Designing a minibinder around a lone lysine on the 8-oxo-dGTPase MutT

One lysine stands out on this surface: it sits on a β-strand as the only charged strand residue in a site made mostly of greasy and aromatic side chains. The target is the mutator MutT protein from Acetoanaerobium, an 8-oxo-dGTPase of the kind that clears oxidized dGTP from the nucleotide pool; the chain used may be one domain of it. Everything below, structures and outcomes alike, is the output of a structure prediction model, and none of it has been tested at the bench.

Target sequence: MILSTHCYIERDDQILMMHRIKKKNDIHMNRWVGLGGKMNPGETPEQCIIREIYEESNLKANSVKLHGFITFPDFMGDNDWYMFLFSCDDFSGDVIENEEGKLKWISKSDINQLNMLEGDKIFMEWMNKYNFFTARFTYKDDDLIDYSLDTII

Starting binder sequence, 76 residues: SRLTPEEVAEILRIFIDMFQSWSRQLVAALAAGAGGAEVEFLRQQIEAARKFIRRIAAKNGVPPSEYEEYLRDLAQ

Predicted structure:
Amino acid sequence: MILSTHCYIERDDQILMMHRIKKKNDIHMNRWVGLGGKMNPGETPEQCIIREIYEESNLKANSVKLHGFITFPDFMGDNDWYMFLFSCDDFSGDVIENEEGKLKWISKSDINQLNMLEGDKIFMEWMNKYNFFTARFTYKDDDLIDYSLDTII
Amino acid sequence: SRLTPEEVAEILRIFIDMFQSWSRQLVAALAAGAGGAEVEFLRQQIEAARKFIRRIAAKNGVPPSEYEEYLRDLAQ
Repeated sequence: MILSTHCYIERDDQILMMHRIKKKNDIHMNRWVGLGGKMNPGETPEQCIIREIYEESNLKANSVKLHGFITFPDFMGDNDWYMFLFSCDDFSGDVIENEEGKLKWISKSDINQLNMLEGDKIFMEWMNKYNFFTARFTYKDDDLIDYSLDTII
Repeated sequence: SRLTPEEVAEILRIFIDMFQSWSRQLVAALAAGAGGAEVEFLRQQIEAARKFIRRIAAKNGVPPSEYEEYLRDLAQ
């Protein structure tokens, strides 16, 4: 079991996106993603995402909003991945890139044109539509082969 | 099943901790006279956590006696 967090940081009509170009064994290689990472032992999901935002962007998130909990069965081989999905529109500081990838503010109208995993486009739409959801996304390699929306609040 | 009983318990603990944290934030917000939008947000999060805990527990054969006591109202 892998527990992880993922966040879309928002400013005006823009989202801070990371272009993953620095790891060759990464399913997200040459893809655009939100910020996040694996939870450390003893972290809450909020503690994890605030730490990951700071480590990856130098931004200090003042608050984050939980939108969902997503399961990825057998993601990239032999582990089930579980992801806490957040947004953040209240932060301070200036963006400083780290070694994970290049960061860019992307207009919300341009998001669907980015090279993203297909499931990411789907649950980003659900974040705009629902207050909270749980879901499952099943990949074979980088192909989305099945998904379900389980709980809607 | 891909989840072991230990892994189920870990997911339940995480969501129970979130439920309790949001419940304490709601009590504090009400005491401070916070606006309706903040209160509504916290109530939705608390209810979502409660529903998820119960569903995951039922799917994995975890009896209510192992978790329902942690879902009690903090205003007792």

The lysine is Lys65 of the target. Around it lie target residues Leu3, Leu66, Phe69, Tyr82, Phe84, Phe132 and Ile153 on strands, Pro45 and Glu46 on a helix, and Met1 and Asn131 in loops. The starting binder met this site with two helices. From the first, Ile11, Ile14, Phe15, Met18 and Trp22 lay against the greasy patch, while Glu7 and Glu10 sat by target Met1. From the second, Phe41 covered Lys65, Gln44 hydrogen-bonded to Asn131, Gln45 hydrogen-bonded to the backbone of Leu66, and Phe52 and Arg55 reached the strands beyond. Each round below is compared with the best design so far.

The first round made A48I/K51R, both on the binder's second helix. Computed binding went up, and the pair was carried forward. Ala48 had touched target Phe132 and Ile153; Ile48 kept Phe132 alone, while Arg51 settled against Ile153, which Lys51 had hardly reached. Gln44 and Gln45 lost their contacts with Asn131 and Leu66. The larger side chains may fill this greasy edge better, though the round cannot say which mutation mattered.

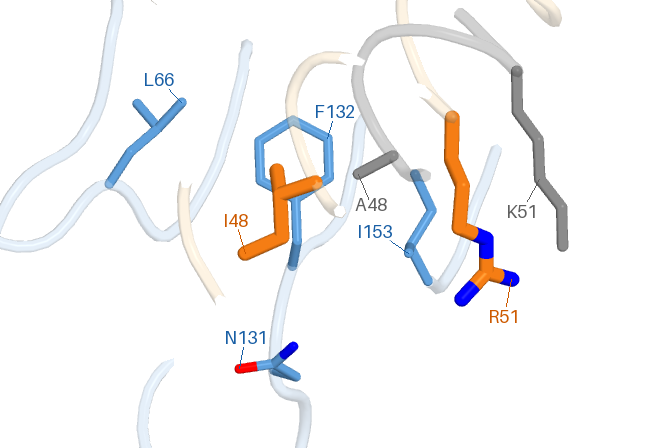
A48I/K51R on the binder's second helix, with the old side chains in gray, the new ones in orange and target residues Leu66, Asn131, Phe132 and Ile153 in blue. Only one of the repeated predictions is pictured each time, with dashes for its possible hydrogen bonds; the discussion ignores those that don't recur across predictions.

Next came Q44E, one turn before Ile48. It was predicted to boost binding and became part of the best design so far. Gln44 had made slight contact with target Lys65; Glu44 touched both Lys65 and Asn131 lightly, and Ile11 on the first helix gained contact with Tyr82. A likely reason is charge: an acid near a lysine should be attracted to it, where a neutral glutamine is not.

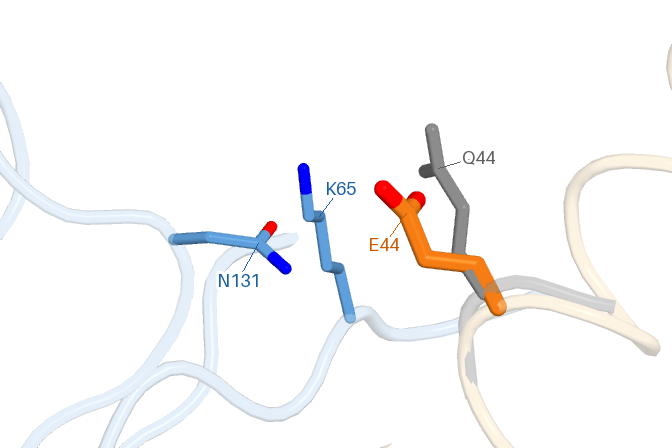
Q44E beside target residues Lys65 and Asn131.

R51I followed, replacing the arginine that lay against target Ile153. This single mutation was predicted to be harmful, so Arg51 stayed. Ile51 still rested on Ile153, a greasy partner that should suit it. The contacts therefore do not explain the drop.

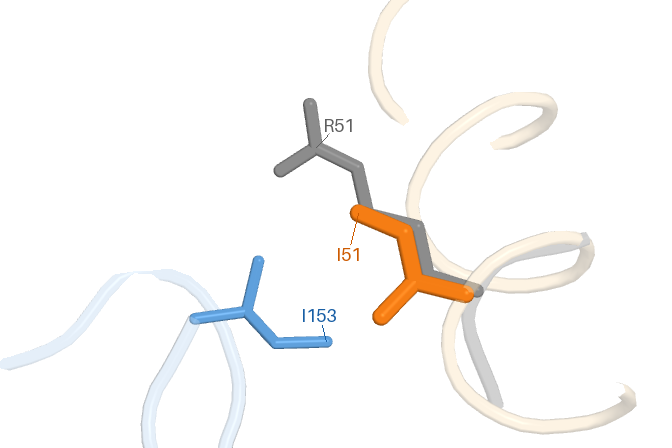
R51I beside target residue Ile153.

R55K changed a residue further along the second helix, next to target Thr151. It was predicted to be harmless, with no real change in either direction, and the best design so far kept its arginine. Lys55 held the same contact with Thr151, and Glu44 picked up a hydrogen bond to Asn131. Both side chains are long and positively charged, which probably explains why the swap mattered so little.

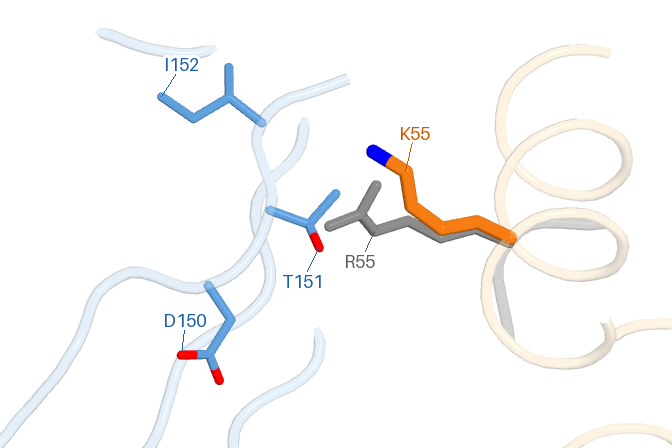
R55K beside target residues Asp150, Thr151 and Ile152.

E7V turned to the start of the first helix, where Glu7 lay against target Met1. The mutation was predicted to be helpful and was carried forward. Val7 kept Met1 and added Tyr82, although Ile11 gave up its own contacts with both. A greasy side chain probably suits a methionine and an aromatic ring better than a charged one does.

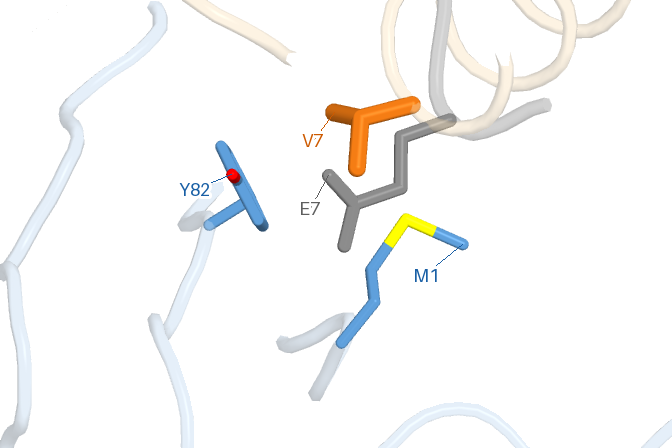
E7V beside target residues Met1 and Tyr82.

F19H altered a first-helix residue with no steady contact to the target. Computed binding went down, and Phe19 was retained. His19 made no steady target contact either, so the interface offers no direct explanation. Phe19 may instead help hold the binder's own fold together, a job for which the more polar histidine would be less suited.

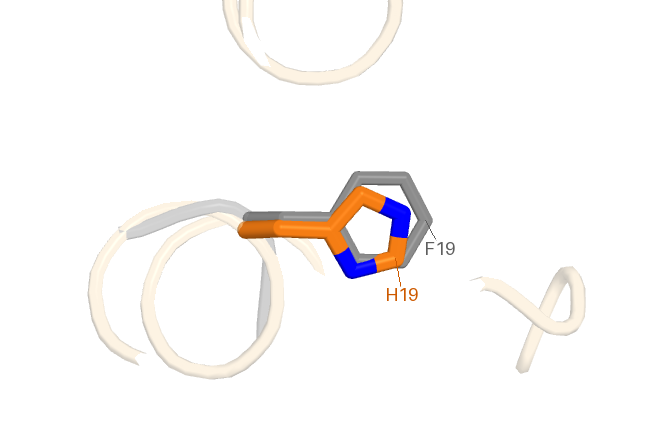
F19H on the binder's first helix, with no target residue close enough to be drawn.

M18L changed the neighboring residue, which lay against target Pro45 and Phe84. It was predicted to diminish binding, and the methionine stayed. Leu18 kept Pro45 but lost Phe84, even as Trp22 gained a hydrogen bond to Glu46. Leucine's shorter side chain may simply not reach as far across the greasy patch.

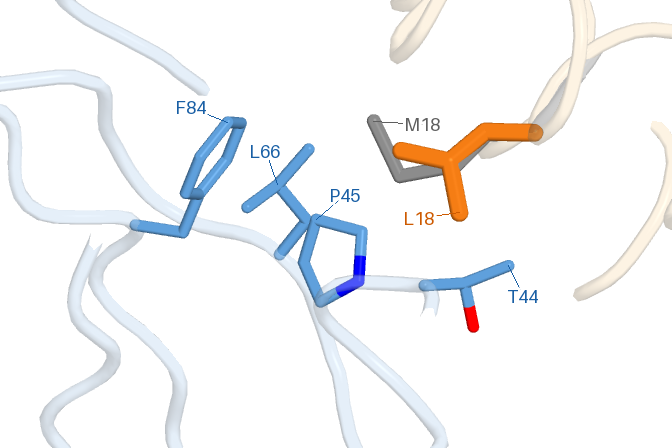
M18L beside target residues Thr44, Pro45, Leu66 and Phe84.

The next round paired F41N/K59L on the second helix. Together they were predicted to be harmful, and neither was kept. Phe41 had covered target Lys65, but Asn41 made no steady contact with the target; Lys59 had only grazed Asp150, and Leu59 lost even that. Glu44 meanwhile formed a salt bridge with Lys65 and settled against Asn131. Those gains evidently did not make up for the change, perhaps because asparagine is too short to take part at position 41, but the two mutations were not separated.

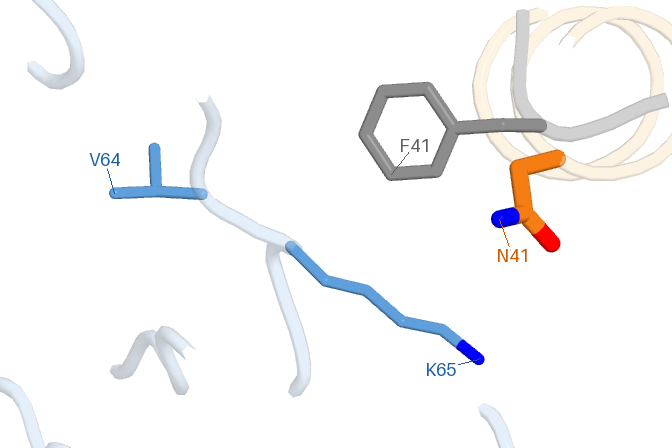
F41N beside target residues Val64 and Lys65.

I14H/K59R put a histidine in the middle of the first helix's target-facing side and exchanged one basic residue for another near Asp150. Computed binding fell by a large margin, and the best design so far was unchanged. His14 kept Ile14's contacts with Pro45 and Phe84 and even added Leu3, while Arg59 grazed Asp150 just as Lys59 had. With contacts this well preserved, the likelier problem is polarity, since histidine is a poor match for greasy surroundings. That remains an inference from a paired change.

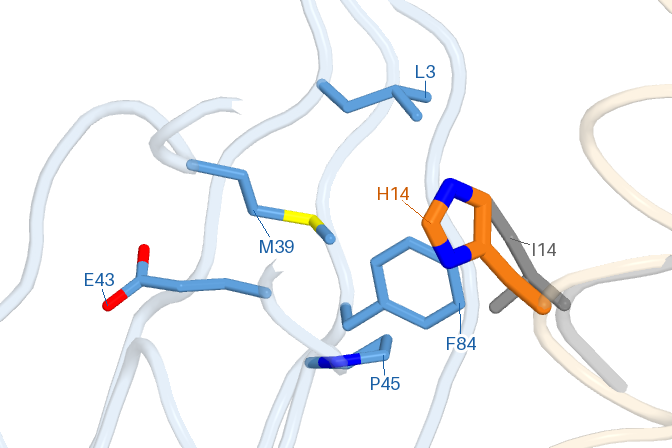
I14H beside target residues Leu3, Met39, Glu43, Pro45 and Phe84.

R55S returned to the residue beside target Thr151, this time with a much smaller side chain. Binding was predicted to stay about level, and the arginine was kept. Arg55 had hydrogen-bonded to Thr151 and lain against it; Ser55 only brushed it, while Trp22 gained a hydrogen bond to Glu46. Arg55's contact probably contributes little, which also fits the lysine result.

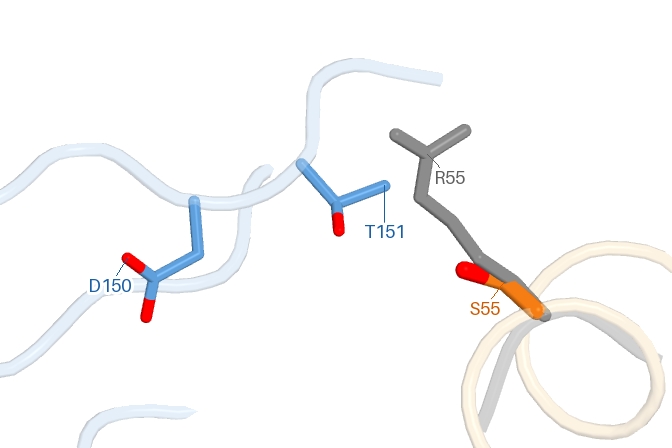
R55S beside target residues Asp150 and Thr151.

F41Q/A57G again changed the residue over Lys65, along with an alanine that had no steady contact with the target. The pair was predicted to be helpful and joined the best design so far. Gln41 touched Val64 and Lys65 only lightly where Phe41 had covered Lys65, and Glu44 now formed a salt bridge with that lysine. The same salt bridge had appeared with Asn41, so it cannot account for the gain by itself. Glutamine's extra length, which keeps it within reach of the target, may matter too. Gly57 still touched nothing on the target, and its share is unknown.

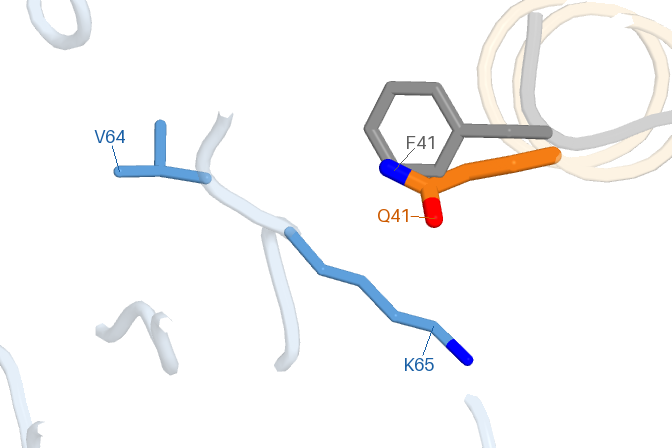
F41Q beside target residues Val64 and Lys65.

E44L/Q45V replaced two neighboring polar residues with greasy ones. The model forecast a steep loss of binding, and both were dropped. Glu44 had held a salt bridge with Lys65 and a hydrogen bond to Asn131, and Gln45 had lain against Lys65. The variant was not placed on the target with any confidence, so its new contacts cannot be read. Neither new side chain can offer Lys65 a negative charge, which may be part of the trouble.

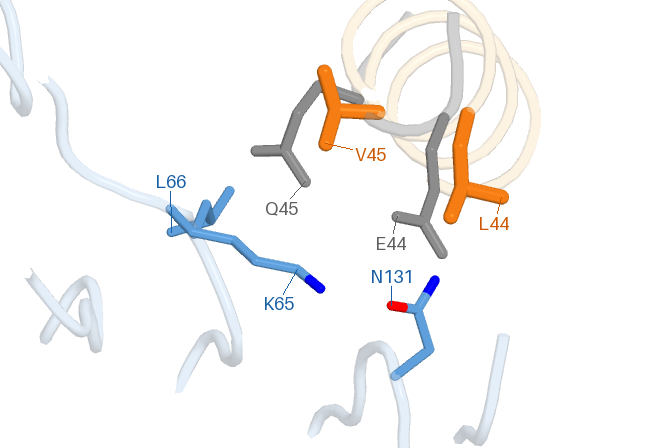
E44L/Q45V laid onto the earlier design's pose, beside target residues Lys65, Leu66 and Asn131.

V7M/E10K changed two first-helix residues near target Met1. Computed binding went down sharply, and neither mutation was carried forward. Met7 kept Met1 but lost Tyr82; Lys10 kept Met1 and added Leu3, while Ile14 lost its own contact with Leu3. The longer methionine may fit less neatly beside Tyr82 than valine, but the charge reversal at position 10 could equally be to blame.

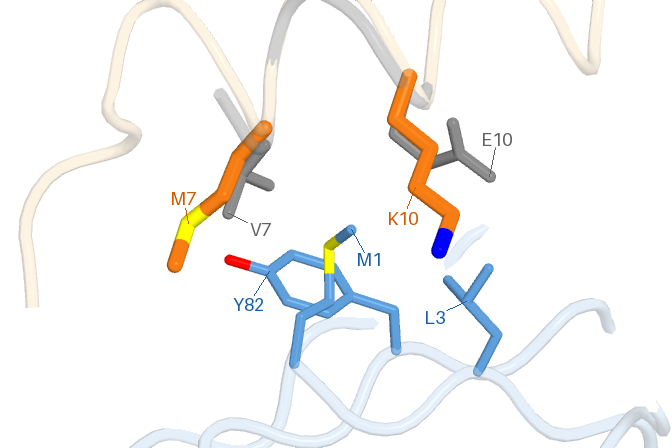
V7M/E10K beside target residues Met1, Leu3 and Tyr82.

E44Y/R51A set an aromatic residue near Lys65 and a small one near Ile153. The pair was predicted to be strongly harmful, and the best design so far stood. Tyr44 stayed against Asn131 but lost both the salt bridge with Lys65 and the hydrogen bond to Asn131. Ala51 still touched Ile153, and Met18 lost Phe84. The missing negative charge at position 44 is a plausible cause, though not an isolated one.

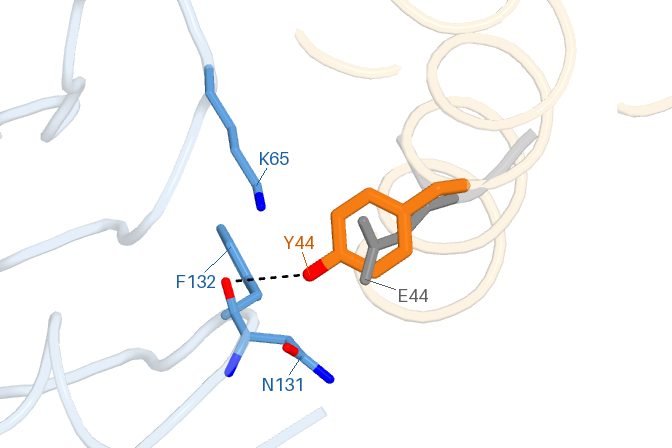
E44Y beside target residues Lys65, Asn131 and Phe132.

L3F/E44Y combined the same tyrosine with a bulkier residue in the binder's leading loop, where Leu3 lay against target Tyr82. Predicted binding dropped heavily, and both changes were left behind. The model did not settle on a trustworthy placement, so what Phe3 and Tyr44 would touch is unknown. Losing the acid beside Lys65 may again have contributed, but Phe3 cannot be cleared.

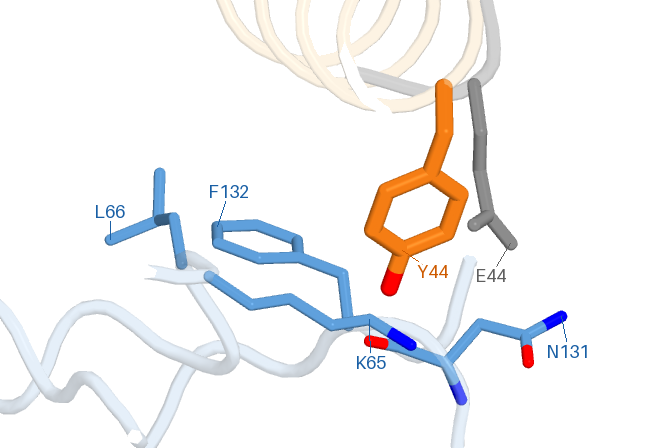
E44Y, from the L3F/E44Y round, beside target residues Lys65, Leu66, Asn131 and Phe132.

W22Y/R54E trimmed the large aromatic at the far end of the first helix and reversed a charge on the second. Computed binding took a large fall, and Trp22 and Arg54 remained. Trp22 had lain against Glu46 and Leu66 and hydrogen-bonded to Glu46; Tyr22 merely grazed Glu46. Position 54 had no steady target contact before or after. Tyrosine's smaller ring system may cover too little here, though R54E could also have done harm.

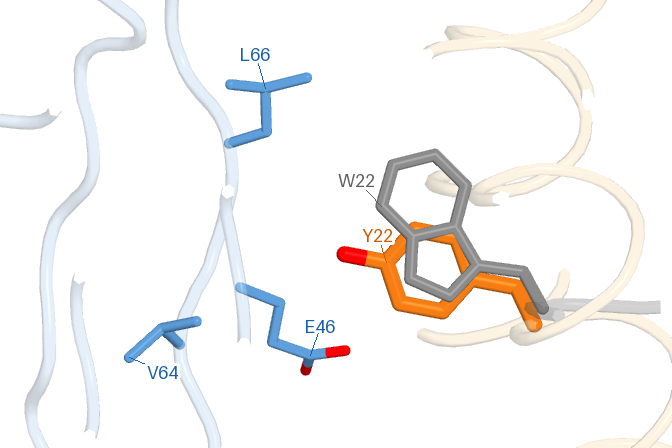
W22Y beside target residues Glu46, Val64 and Leu66.

I56F enlarged a second-helix residue that had no steady contact with the target. It was predicted to boost binding and was carried forward. Phe56 touched nothing on the target either, but Ile11 regained Tyr82. The larger greasy side chain may steady the packing between the binder's helices, an effect the target contacts cannot show directly.

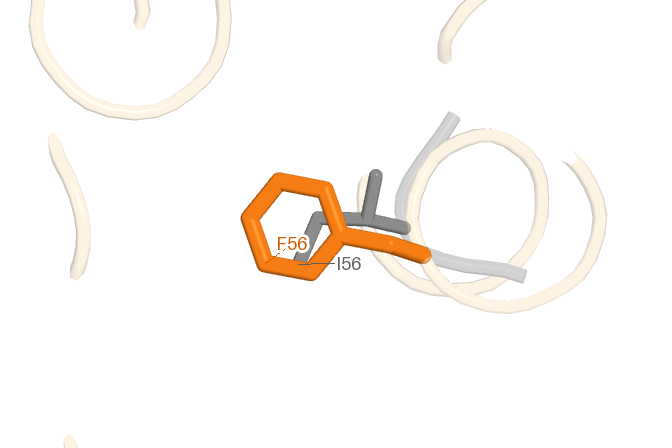
I56F on the binder's second helix, with no target residue close enough to be drawn.

V7L/R51W enlarged one residue on each helix. The pair was predicted to be severely harmful and was not kept. Leu7 held both Met1 and Tyr82, and Trp51 touched Phe132, Thr151 and Ile153 where Arg51 had touched Ile153 alone. Elsewhere, Glu10 lost Met1, Ile14 lost Leu3, and Arg55 lost a hydrogen bond to the backbone of Ile152. The added bulk may have disturbed how the helices sit, so that local gains were paid for elsewhere.

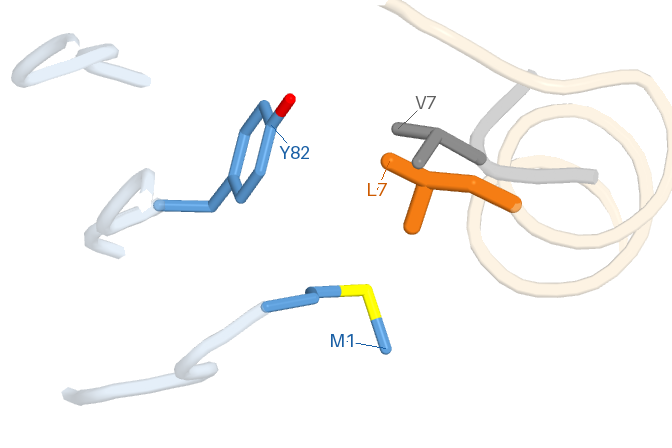
V7L beside target residues Met1 and Tyr82.

The best design overall was therefore the one completed by I56F. It carries E7V, F41Q, Q44E, A48I, K51R, I56F and A57G, and its predicted binding is far better than that of the starting binder.

Final binder sequence: SRLTPEVVAEILRIFIDMFQSWSRQLVAALAAGAGGAEVEQLREQIEIARRFIRRFGAKNGVPPSEYEEYLRDLAQ

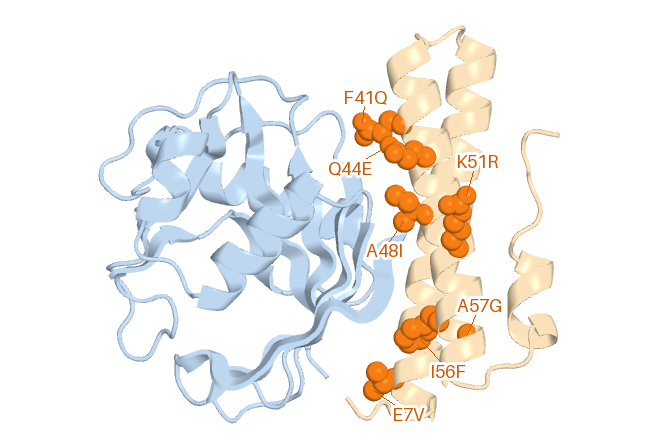
The whole final complex, with the target in pale blue, the binder in pale orange and the side chains that differ from the start as orange spheres.

What the predictions favor is a greasy first helix and a more polar start to the second. Along the first, Ile11, Ile14, Phe15, Met18 and Trp22 cover target residues Pro45, Leu66, Phe69, Tyr82 and Phe84. Methionine is favored over leucine at 18, a swap tested alone; histidine at 14 and tyrosine at 22 also look unwise, though each came with a partner. Position 7 favors valine over glutamate beside Met1 and Tyr82, while methionine and leucine there fared badly only in pairs. On the second helix, position 44 favors an acid facing Lys65: glutamate improved on glutamine by itself, and leucine and tyrosine appeared only in losing pairs. Gln45, which hydrogen-bonds to the backbone of Leu66 in the final model, is best left alone until valine is tried by itself. Glutamine looks promising at 41, as does isoleucine at 48, but both arrived with partners. Arginine is favored over isoleucine at 51, for reasons the contacts do not reveal. Position 55 is forgiving, accepting lysine or serine, so it is a natural place for changes made for other reasons. Finally, residues that never touch the target still count: the predictions favor phenylalanine at both 19 and 56. A new contact is weak evidence by itself, since several variants gained contacts and still lost predicted binding.